# Fitting a minibinder to the helices of RecX

A protein surface that mixes oily and charged groups poses an awkward chemical problem. A partner has to cover the hydrocarbon closely without stranding polar groups away from water. The site considered here, on regulatory protein RecX from Microscillaceae, was such a surface: mostly helical, with leucines, methionine and aromatic rings alongside acids and amides.

Target sequence: MSTTHSALPPWEVVALEAMIEQLYQADENKEPAVRRRDDVLGSFKYLQRIKYGSTEVICQTLAYKYYYRPRSVYALVLRNANRLKEADLAEVKVGVEELMHIRQQVKSTDWMNSTRRHEAVRAAFKKWQTLGDTNFLCRLLGHQFYYRPETVRQLLKEVDYKSK

Starting minibinder, 80 residues: MSEEERKELKKSLKKFNKSELMKLATAFMDFVSSYRESGKKGSDKEKVEEAFKKALEKDVGGNPDMEETFRRLWEMIEKA

This is the structural model for those sequences.
Amino acid sequence: MSTTHSALPPWEVVALEAMIEQLYQADENKEPAVRRRDDVLGSFKYLQRIKYGSTEVICQTLAYKYYYRPRSVYALVLRNANRLKEADLAEVKVGVEELMHIRQQVKSTDWMNSTRRHEAVRAAFKKWQTLGDTNFLCRLLGHQFYYRPETVRQLLKEVDYKSK
Amino acid sequence: MSEEERKELKKSLKKFNKSELMKLATAFMDFVSSYRESGKKGSDKEKVEEAFKKALEKDVGGNPDMEETFRRLWEMIEKA
């Protein structure tokens, strides 16, 4: 259903667009893969500092959060060991409630299933689909899930195709 | 929304880092989605206030700057 063909956007849409624009600007036009890697490293630095657990536990946690395999997180950490020591690599906090949620999911689900990231994109789209048009949602979900917006658009099309 | 209000919103958002912006945006999106599914503004004031408190506590709780910004965003929507 079309809601805003000829009217000024509602205040909430303008506010959300400002937030999304600021999120992209805060990332300084990094490619999604670069942004994802930097966030993994920042979260590893944080979790290491608070002594959340062993390297294996931290890698498993970040693999869940950022949709990697644990060995891939470990490899990223090893390749970037010098950056982790540098003060200019900002920590990326992970909240206590999210850490508890991840622990539950890792114990109780097939979380290394190859479709989990795509299914998460589709679930978020379903939840937020009334907030704006498809272009807006693709930009939002692309930022959240570390995809280009066009990749999100294709993921949403593939669901429709496969459901036949 | 006036150009002045838009400019002030953008200015207030610049004080947040990326993680904070994502949490704020997520809380706001969840709240707006709930608000729109209720059908319209002000249809059940208690229910809307409960949804607002829940979103604030869940996603932005413990950060006074984020709580203040989230509250101001809601105040702007209430006026509109």
């Amino acid at each position: 259903m079309s809601t805003t063909h000829s009217a000024l956007p509602p205040w909430e849409v303008v506010a959300l667009e400002a937030m999304i624009e600021q999120l992209y600007q805060a990332d300084e036009n990094k490619e999604p893969a670069v942004r994802r890697r930097d966030d993994v490293l920042g979260s590893f630095k944080y979790l290491q500092r608070i002594k959340y657990g062993s390297t294996e536990v931290i890698c498993q946690t970040l693999a869940y959060k950022y949709y990697y395999r644990p060995r891939s997180v470990y490899a990223l950490v090893l390749r970037n060991a010098n950056r982790l020591k540098e003060a200019d690599l900002a920590e990326v906090k992970v909240g206590v409630e999210e850490l508890m949620h991840i622990r539950q999911q890792v114990k109780s689900t097939d979380w290394m299933n190859s479709t989990r990231r795509h299914e998460a994109v589709r679930a978020a789209f379903k939840k937020w689909q009334t907030l704006g048009d498809t272009n807006f949602l693709c930009r939002l979900l692309g930022h959240q899930f570390y995809y280009r917006p066009e990749t999100v658009r294709q993921l949403l099309k593939e669901v429709d195709y496969k459901s036949k | 929304m006036s150009e002045e209000e838009r400019k002030e919103l953008k200015k207030s958002l610049k004080k947040f880092n990326k993680s904070e912006l994502m949490k704020l945006a997520t809380a706001f999106m969840d709240f707006v989605s709930s608000y729109r599914e209720s059908g319209k503004k002000g249809s059940d004031k208690e229910k809307v206030e409960e949804a607002f408190k829940k979103a604030l506590e869940k996603d932005v709780g413990g950060n006074p700057d984020m709580e203040e910004t989230f509250r101001r965003l809601w105040e702007m929507i209430e006026k509109a």

The binder met the target mainly through its second helix. A script chose replacements, and each candidate was built on and compared with the incumbent, the best design up to that point. All structures and binding effects described here were computed, and none was observed in an experiment.

## Candidate 1: M29K

The takeaway for M29K was that predicted binding deteriorated. On binder helix 2, methionine had nestled against target L16, W128, L131 and L140. With lysine, the complex could not be modelled reliably. Lysine is similarly long and flexible, but its charged tip would probably be costly to bury among those nonpolar neighbors.

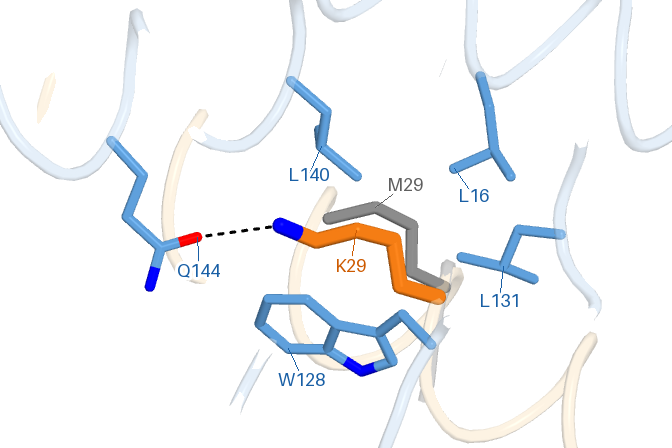
M29K beside target L16, W128, L131 and L140, with the old side chain in gray, the new one in orange and target residues in blue. The close-ups each come from a single predicted structure, whose polar contacts are dashed; only those that persist from model to model count as bonds in the text.

## Candidate 2: L21W

L21W seemed to hurt predicted binding badly. The helix 2 leucine had rested against target Q22 and L23, whereas the tryptophan version had no trustworthy placement on the target. Both residues are hydrophobic, so the likely trouble was shape: a broad, rigid indole may not fit where a leucine does.

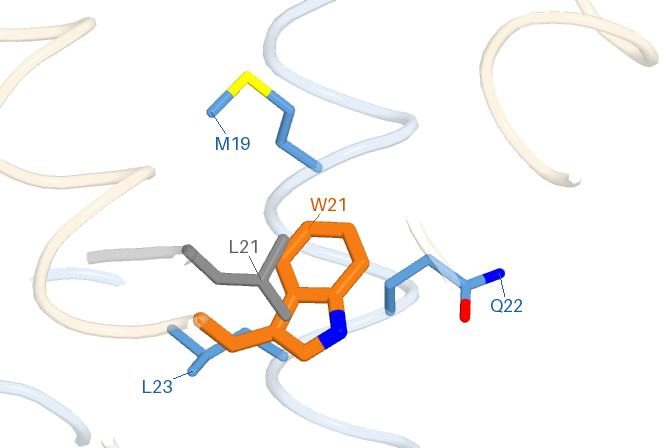
L21W with target M19, Q22 and L23.

## Candidate 3: K18R

K18R, applied to this binder, yielded predicted binding about equal to the incumbent's. The helix 2 lysine had formed salt bridges with target D27 and D39. Arginine kept the D39 bridge and touched target H143 and R35, bringing like charges together at the latter. Those gains and losses may have cancelled, and lysine stayed.

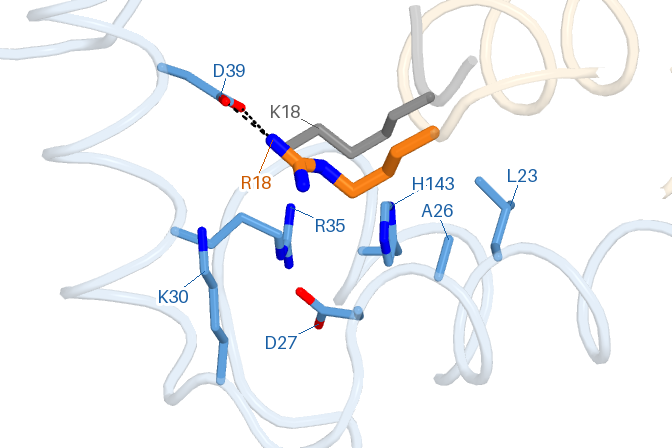
K18R with target D27, R35, D39 and H143.

## Candidate 4: F28Q

Under F28Q, modelled binding was essentially unaffected. The ring on helix 2 had covered target E12, A15, L16 and M19. Glutamine reached only L16 and M19, and binder D30 lost its hydrogen bond to target W128. An aromatic ring was apparently dispensable here, but with no gain, the candidate was set aside.

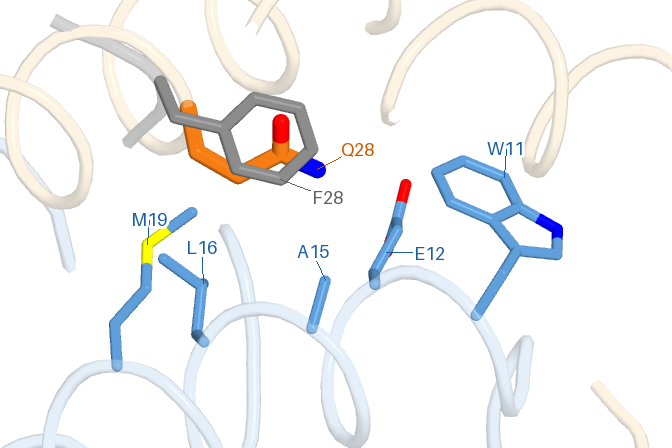
F28Q with target E12, A15, L16 and M19.

## Candidate 5: T26M

The affinity prediction for T26M showed no real departure from the incumbent. Threonine, on helix 2, had only grazed target W128, while the longer methionine lay against both W128 and Q144. Extra contact did not translate into an advantage, and threonine remained.

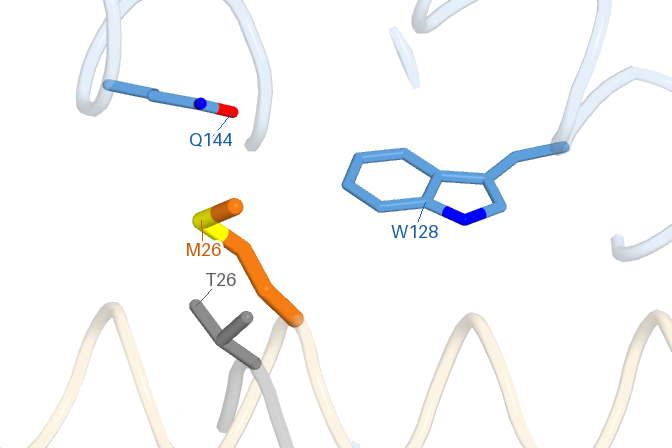
T26M with target W128 and Q144.

## Candidate 6: K14R

For K14R, the upshot was that computed binding held steady. Lysine and arginine alike merely brushed target Q22 from helix 1. Exchanging one positive side chain for another at the fringe gave the target little to notice, and the incumbent stood.

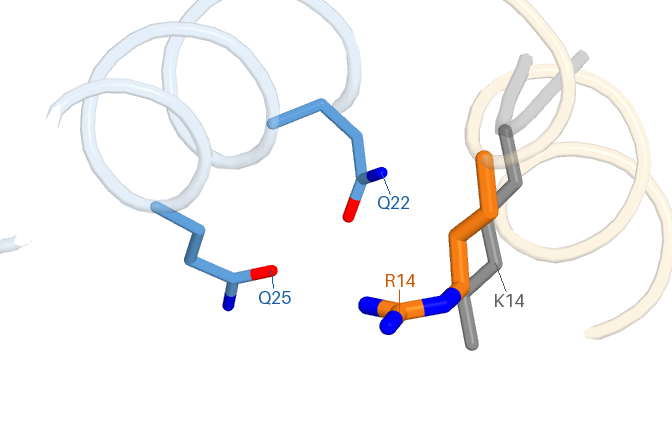
K14R with target Q22 and Q25.

## Candidate 7: A25I

A25I appeared to help binding in the prediction. Alanine, in the middle of helix 2, had touched only target M19. Isoleucine kept that contact and extended to target L23 and L140, while binder F28 and I77 picked up target W11. The branched hydrocarbon probably filled space that a methyl group had left empty. This candidate became the incumbent.

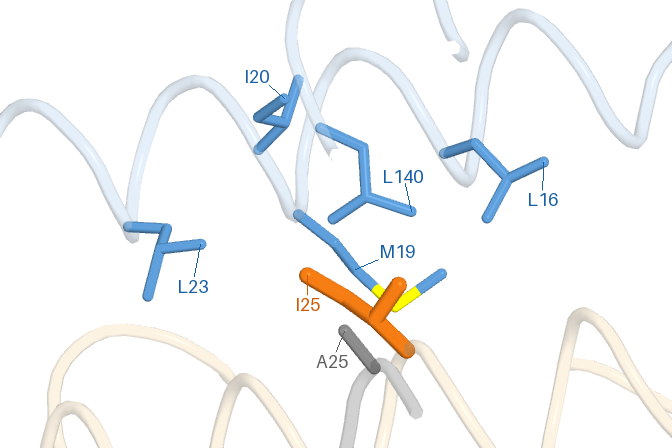
A25I with target M19, L23 and L140.

## Candidate 8: F28K and S33F

F28K and S33F, applied together on helix 2, yielded a much looser predicted binder. Lysine retained target E12, L16 and M19 but gave up the ring's contacts with W11 and A15. At position 33, a serine that had skimmed target K127, W128 and L131 became a ring resting on L131. Binder R36 also lost its salt bridge to target E12.

Glutamine had been tolerated at 28, so the new charge or the bulk at 33 may have been responsible. The pair could not separate those explanations.

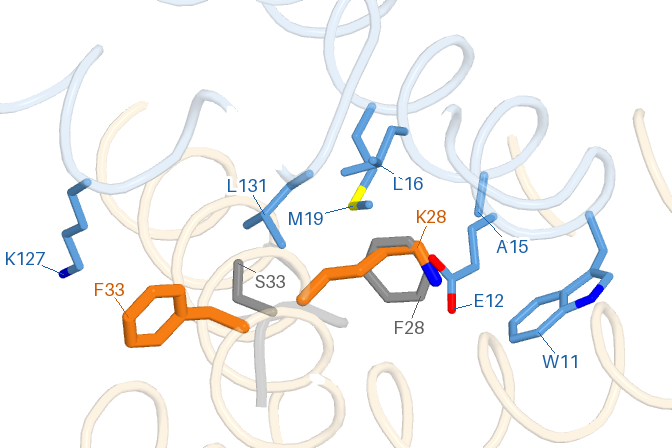
F28K and S33F with target E12, L16, M19 and L131.

## Candidate 9: L13I and A80E

With L13I and A80E, binding was expected to be worse. On helix 1, isoleucine kept leucine's contacts with target A18 and M19 but lost Q22. The terminal alanine had lightly touched target W11, and glutamate found no lasting partner. Binder M22 also slipped off target L23, and F28 off A15 and M19. That suggested a shift in fit, attributable to either replacement or both.

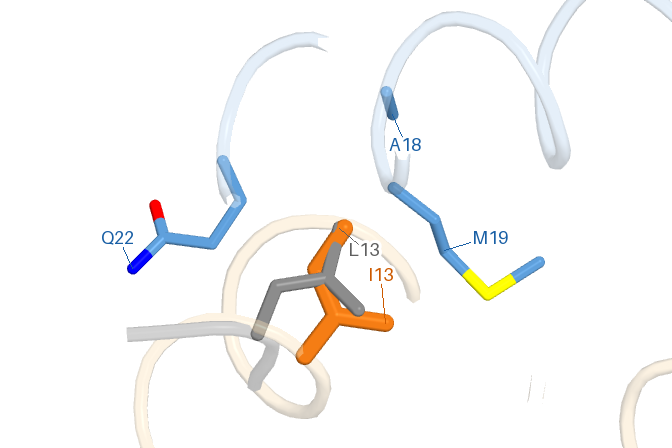
L13I with target A18, M19 and Q22.

## Candidate 10: M22F

The affinity forecast for M22F was an improvement over the incumbent. Methionine on helix 2 had contacted target L23 and Q144, and phenylalanine lay against L140 and Q144. Binder I25 gained target F136, and T26 settled onto target W128.

Meanwhile, binder D30 lost its salt bridge to target K127, and R36 lost its hydrogen bond to the target T130 backbone and its contact with L131. Better nonpolar packing plausibly outweighed those losses. F22 joined I25 in the incumbent.

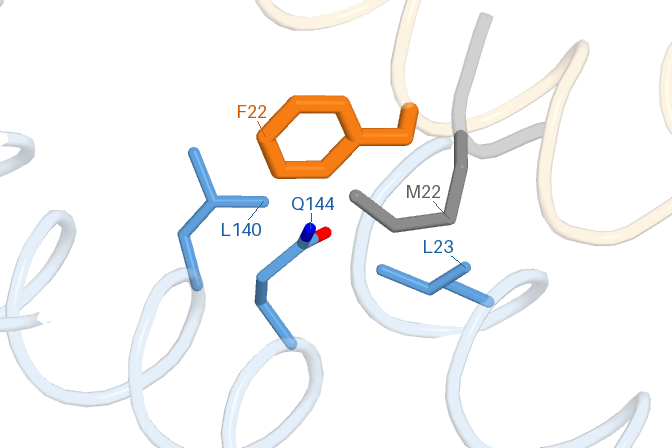
M22F with target L23, L140 and Q144.

## Candidate 11: S19R and I77L

The message from S19R and I77L was that predicted binding stayed about level. Serine on helix 2 had made no consistent target contact, and arginine only just reached target K93. On helix 4, leucine leaned on target W11 as isoleucine had. Little changed at the interface, and neither replacement was kept.

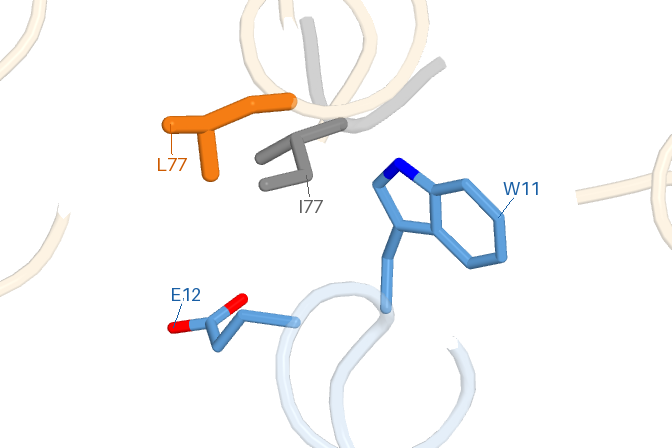
I77L with target W11 and E12.

## Candidate 12: M29H and R72H

M29H with R72H looked very harmful to modelled binding. Methionine had by then been touching target L16, W128, L131, F136, L137 and L140. Histidine kept only W128 and L131 from that group, although it hydrogen-bonded to target T130 and the L131 backbone. Position 72, on helix 4, had no persistent target contact with either residue. Lost hydrophobic packing at 29 was the likelier cause, though R72H could have acted indirectly.

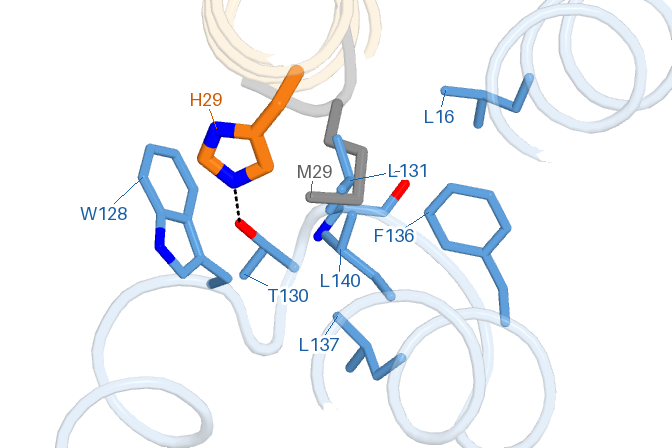
M29H with target L16, W128, T130, L131, F136, L137 and L140.

## Candidate 13: M29H and I77L

Combining M29H with I77L produced a far weaker binder in the prediction. Histidine again held only target W128 and L131, while leucine on helix 4 kept target W11 and added E12. Since I77L had been part of a neutral pair, the repeated decline pointed toward histidine, whose compact polar ring seemed a poor substitute for methionine's flexible, oily chain.

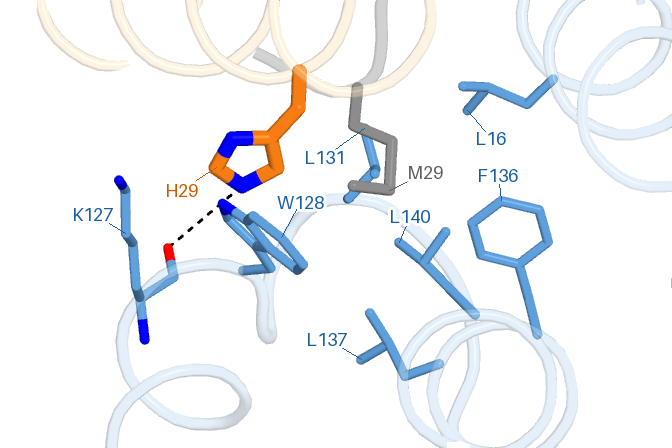
M29H with target L16, W128, L131, F136 and L140.

## Candidate 14: L9F and M29N

Under L9F and M29N, computed binding was worse. On helix 1, phenylalanine extended leucine's contact with target A15 to A18 and M19. Asparagine at 29 hydrogen-bonded to target T130 and kept W128 and L131, but abandoned L16, F136, L137 and L140. The result matched the other polar residues tried at 29, although the share owed to L9F remained unknown.

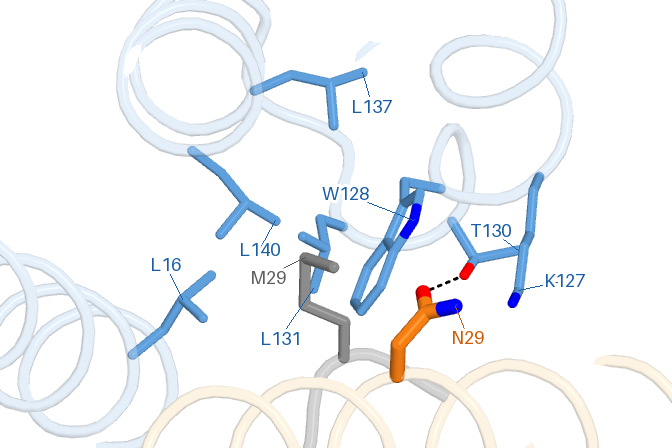
M29N with target L16, W128, T130, L131 and L140.

## Candidate 15: K18S and W74V

Predicted affinity for K18S with W74V rose above the incumbent's. Serine on helix 2 replaced lysine's salt bridges to target D27 and D39 with a hydrogen bond to D27. Neither tryptophan nor valine at 74, on helix 4, held a regular target contact. Nearby, however, the backbone of binder L73 gained a hydrogen bond to target W11. Binder L9 also reached W11 and F22 met target L23, while I25 lost target F136.

The binder may have settled differently, but neither replacement could be credited alone. Both entered the incumbent.

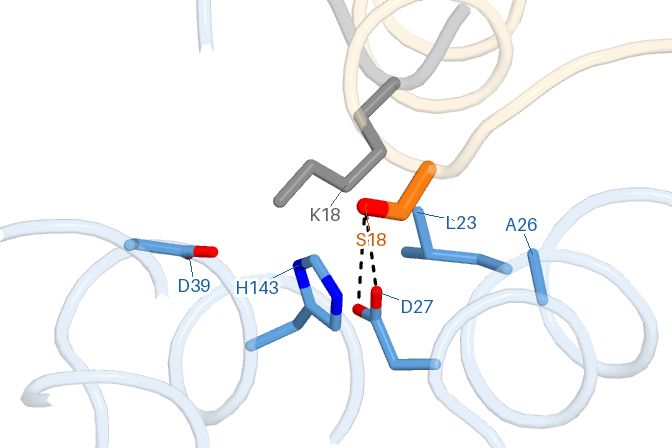
K18S with target D27 and D39.

## Candidate 16: R36M

The takeaway for R36M was that expected binding hardly moved. Arginine on helix 2 had made a salt bridge with target E12, which methionine scarcely touched. Water competes well for exposed charges, which may explain why losing the pair cost so little. Arginine was retained.

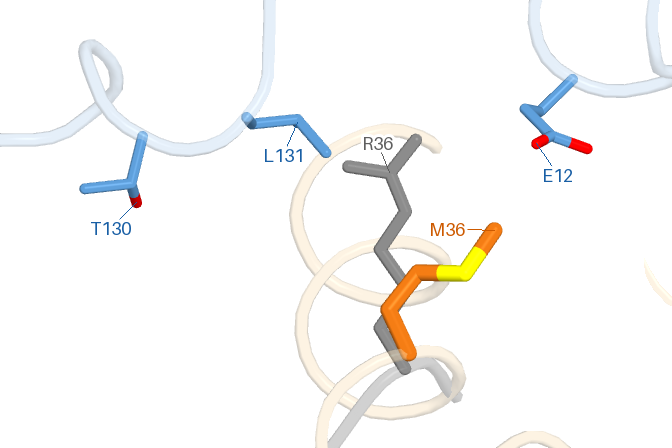
R36M with target E12, T130 and L131.

## Candidate 17: R6F

R6F seemed not to matter for predicted binding. Arginine on helix 1 had lain against target V14, and phenylalanine added A18. Elsewhere, binder L9 and the L73 backbone let go of target W11, and F22 lost target L23. The changes may have offset each other, and the incumbent stayed.

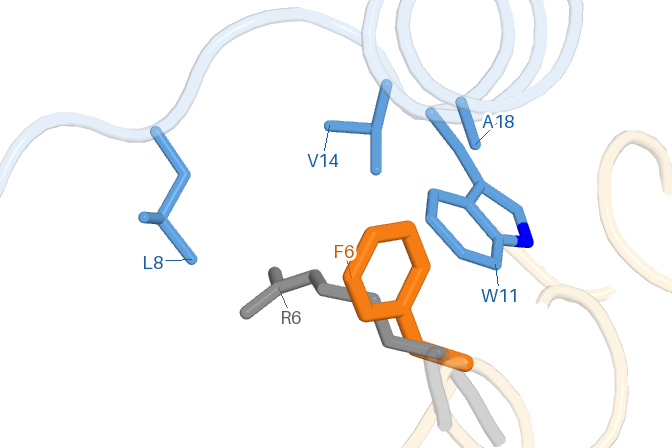
R6F with target W11, V14 and A18.

## The resulting design

The best design was candidate 15, carrying K18S, M22F, A25I and W74V. It was predicted to bind far better than the starting design, with a confidently modelled interface.

Final sequence: MSEEERKELKKSLKKFNSSELFKLITAFMDFVSSYRESGKKGSDKEKVEEAFKKALEKDVGGNPDMEETFRRLVEMIEKA

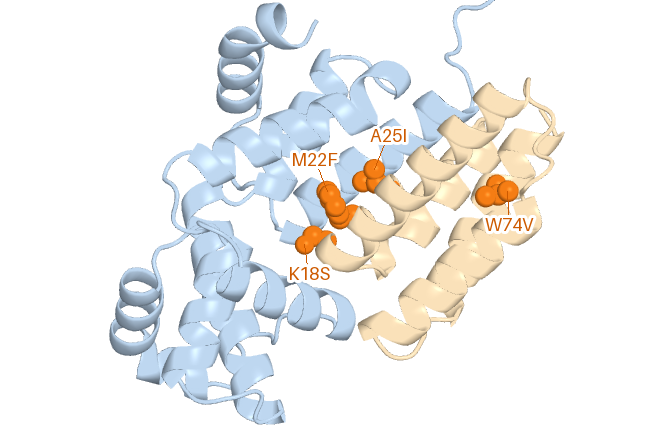
The whole final complex, with the target in pale blue, the binder in pale orange and side chains that differ from the start as orange spheres.

## What this target wants from a binder

The predictions favored a well-fitted hydrophobic face on binder helix 2. That meant leucine at 21 against target Q22 and L23, an aromatic ring at 22 by target L140 and Q144, and a branched aliphatic chain at 25 spanning target M19, L23 and L140. At 29, they favored methionine among target L16, W128, L131, F136 and L140. Around this center, binder F28 covered target L16 and M19, though glutamine could stand in, and nonpolar residues on helices 1 and 4 flanked target W11.

Salt bridges appeared less important. The one from binder R36 was expendable, and a small polar serine served at 18, at least alongside V74. Added contact at 6 or 26 brought no predicted benefit. The predictions argued against tryptophan at 21, polar or charged residues at 29 even when they offered hydrogen bonds, and the pairings F28K with S33F and L13I with A80E.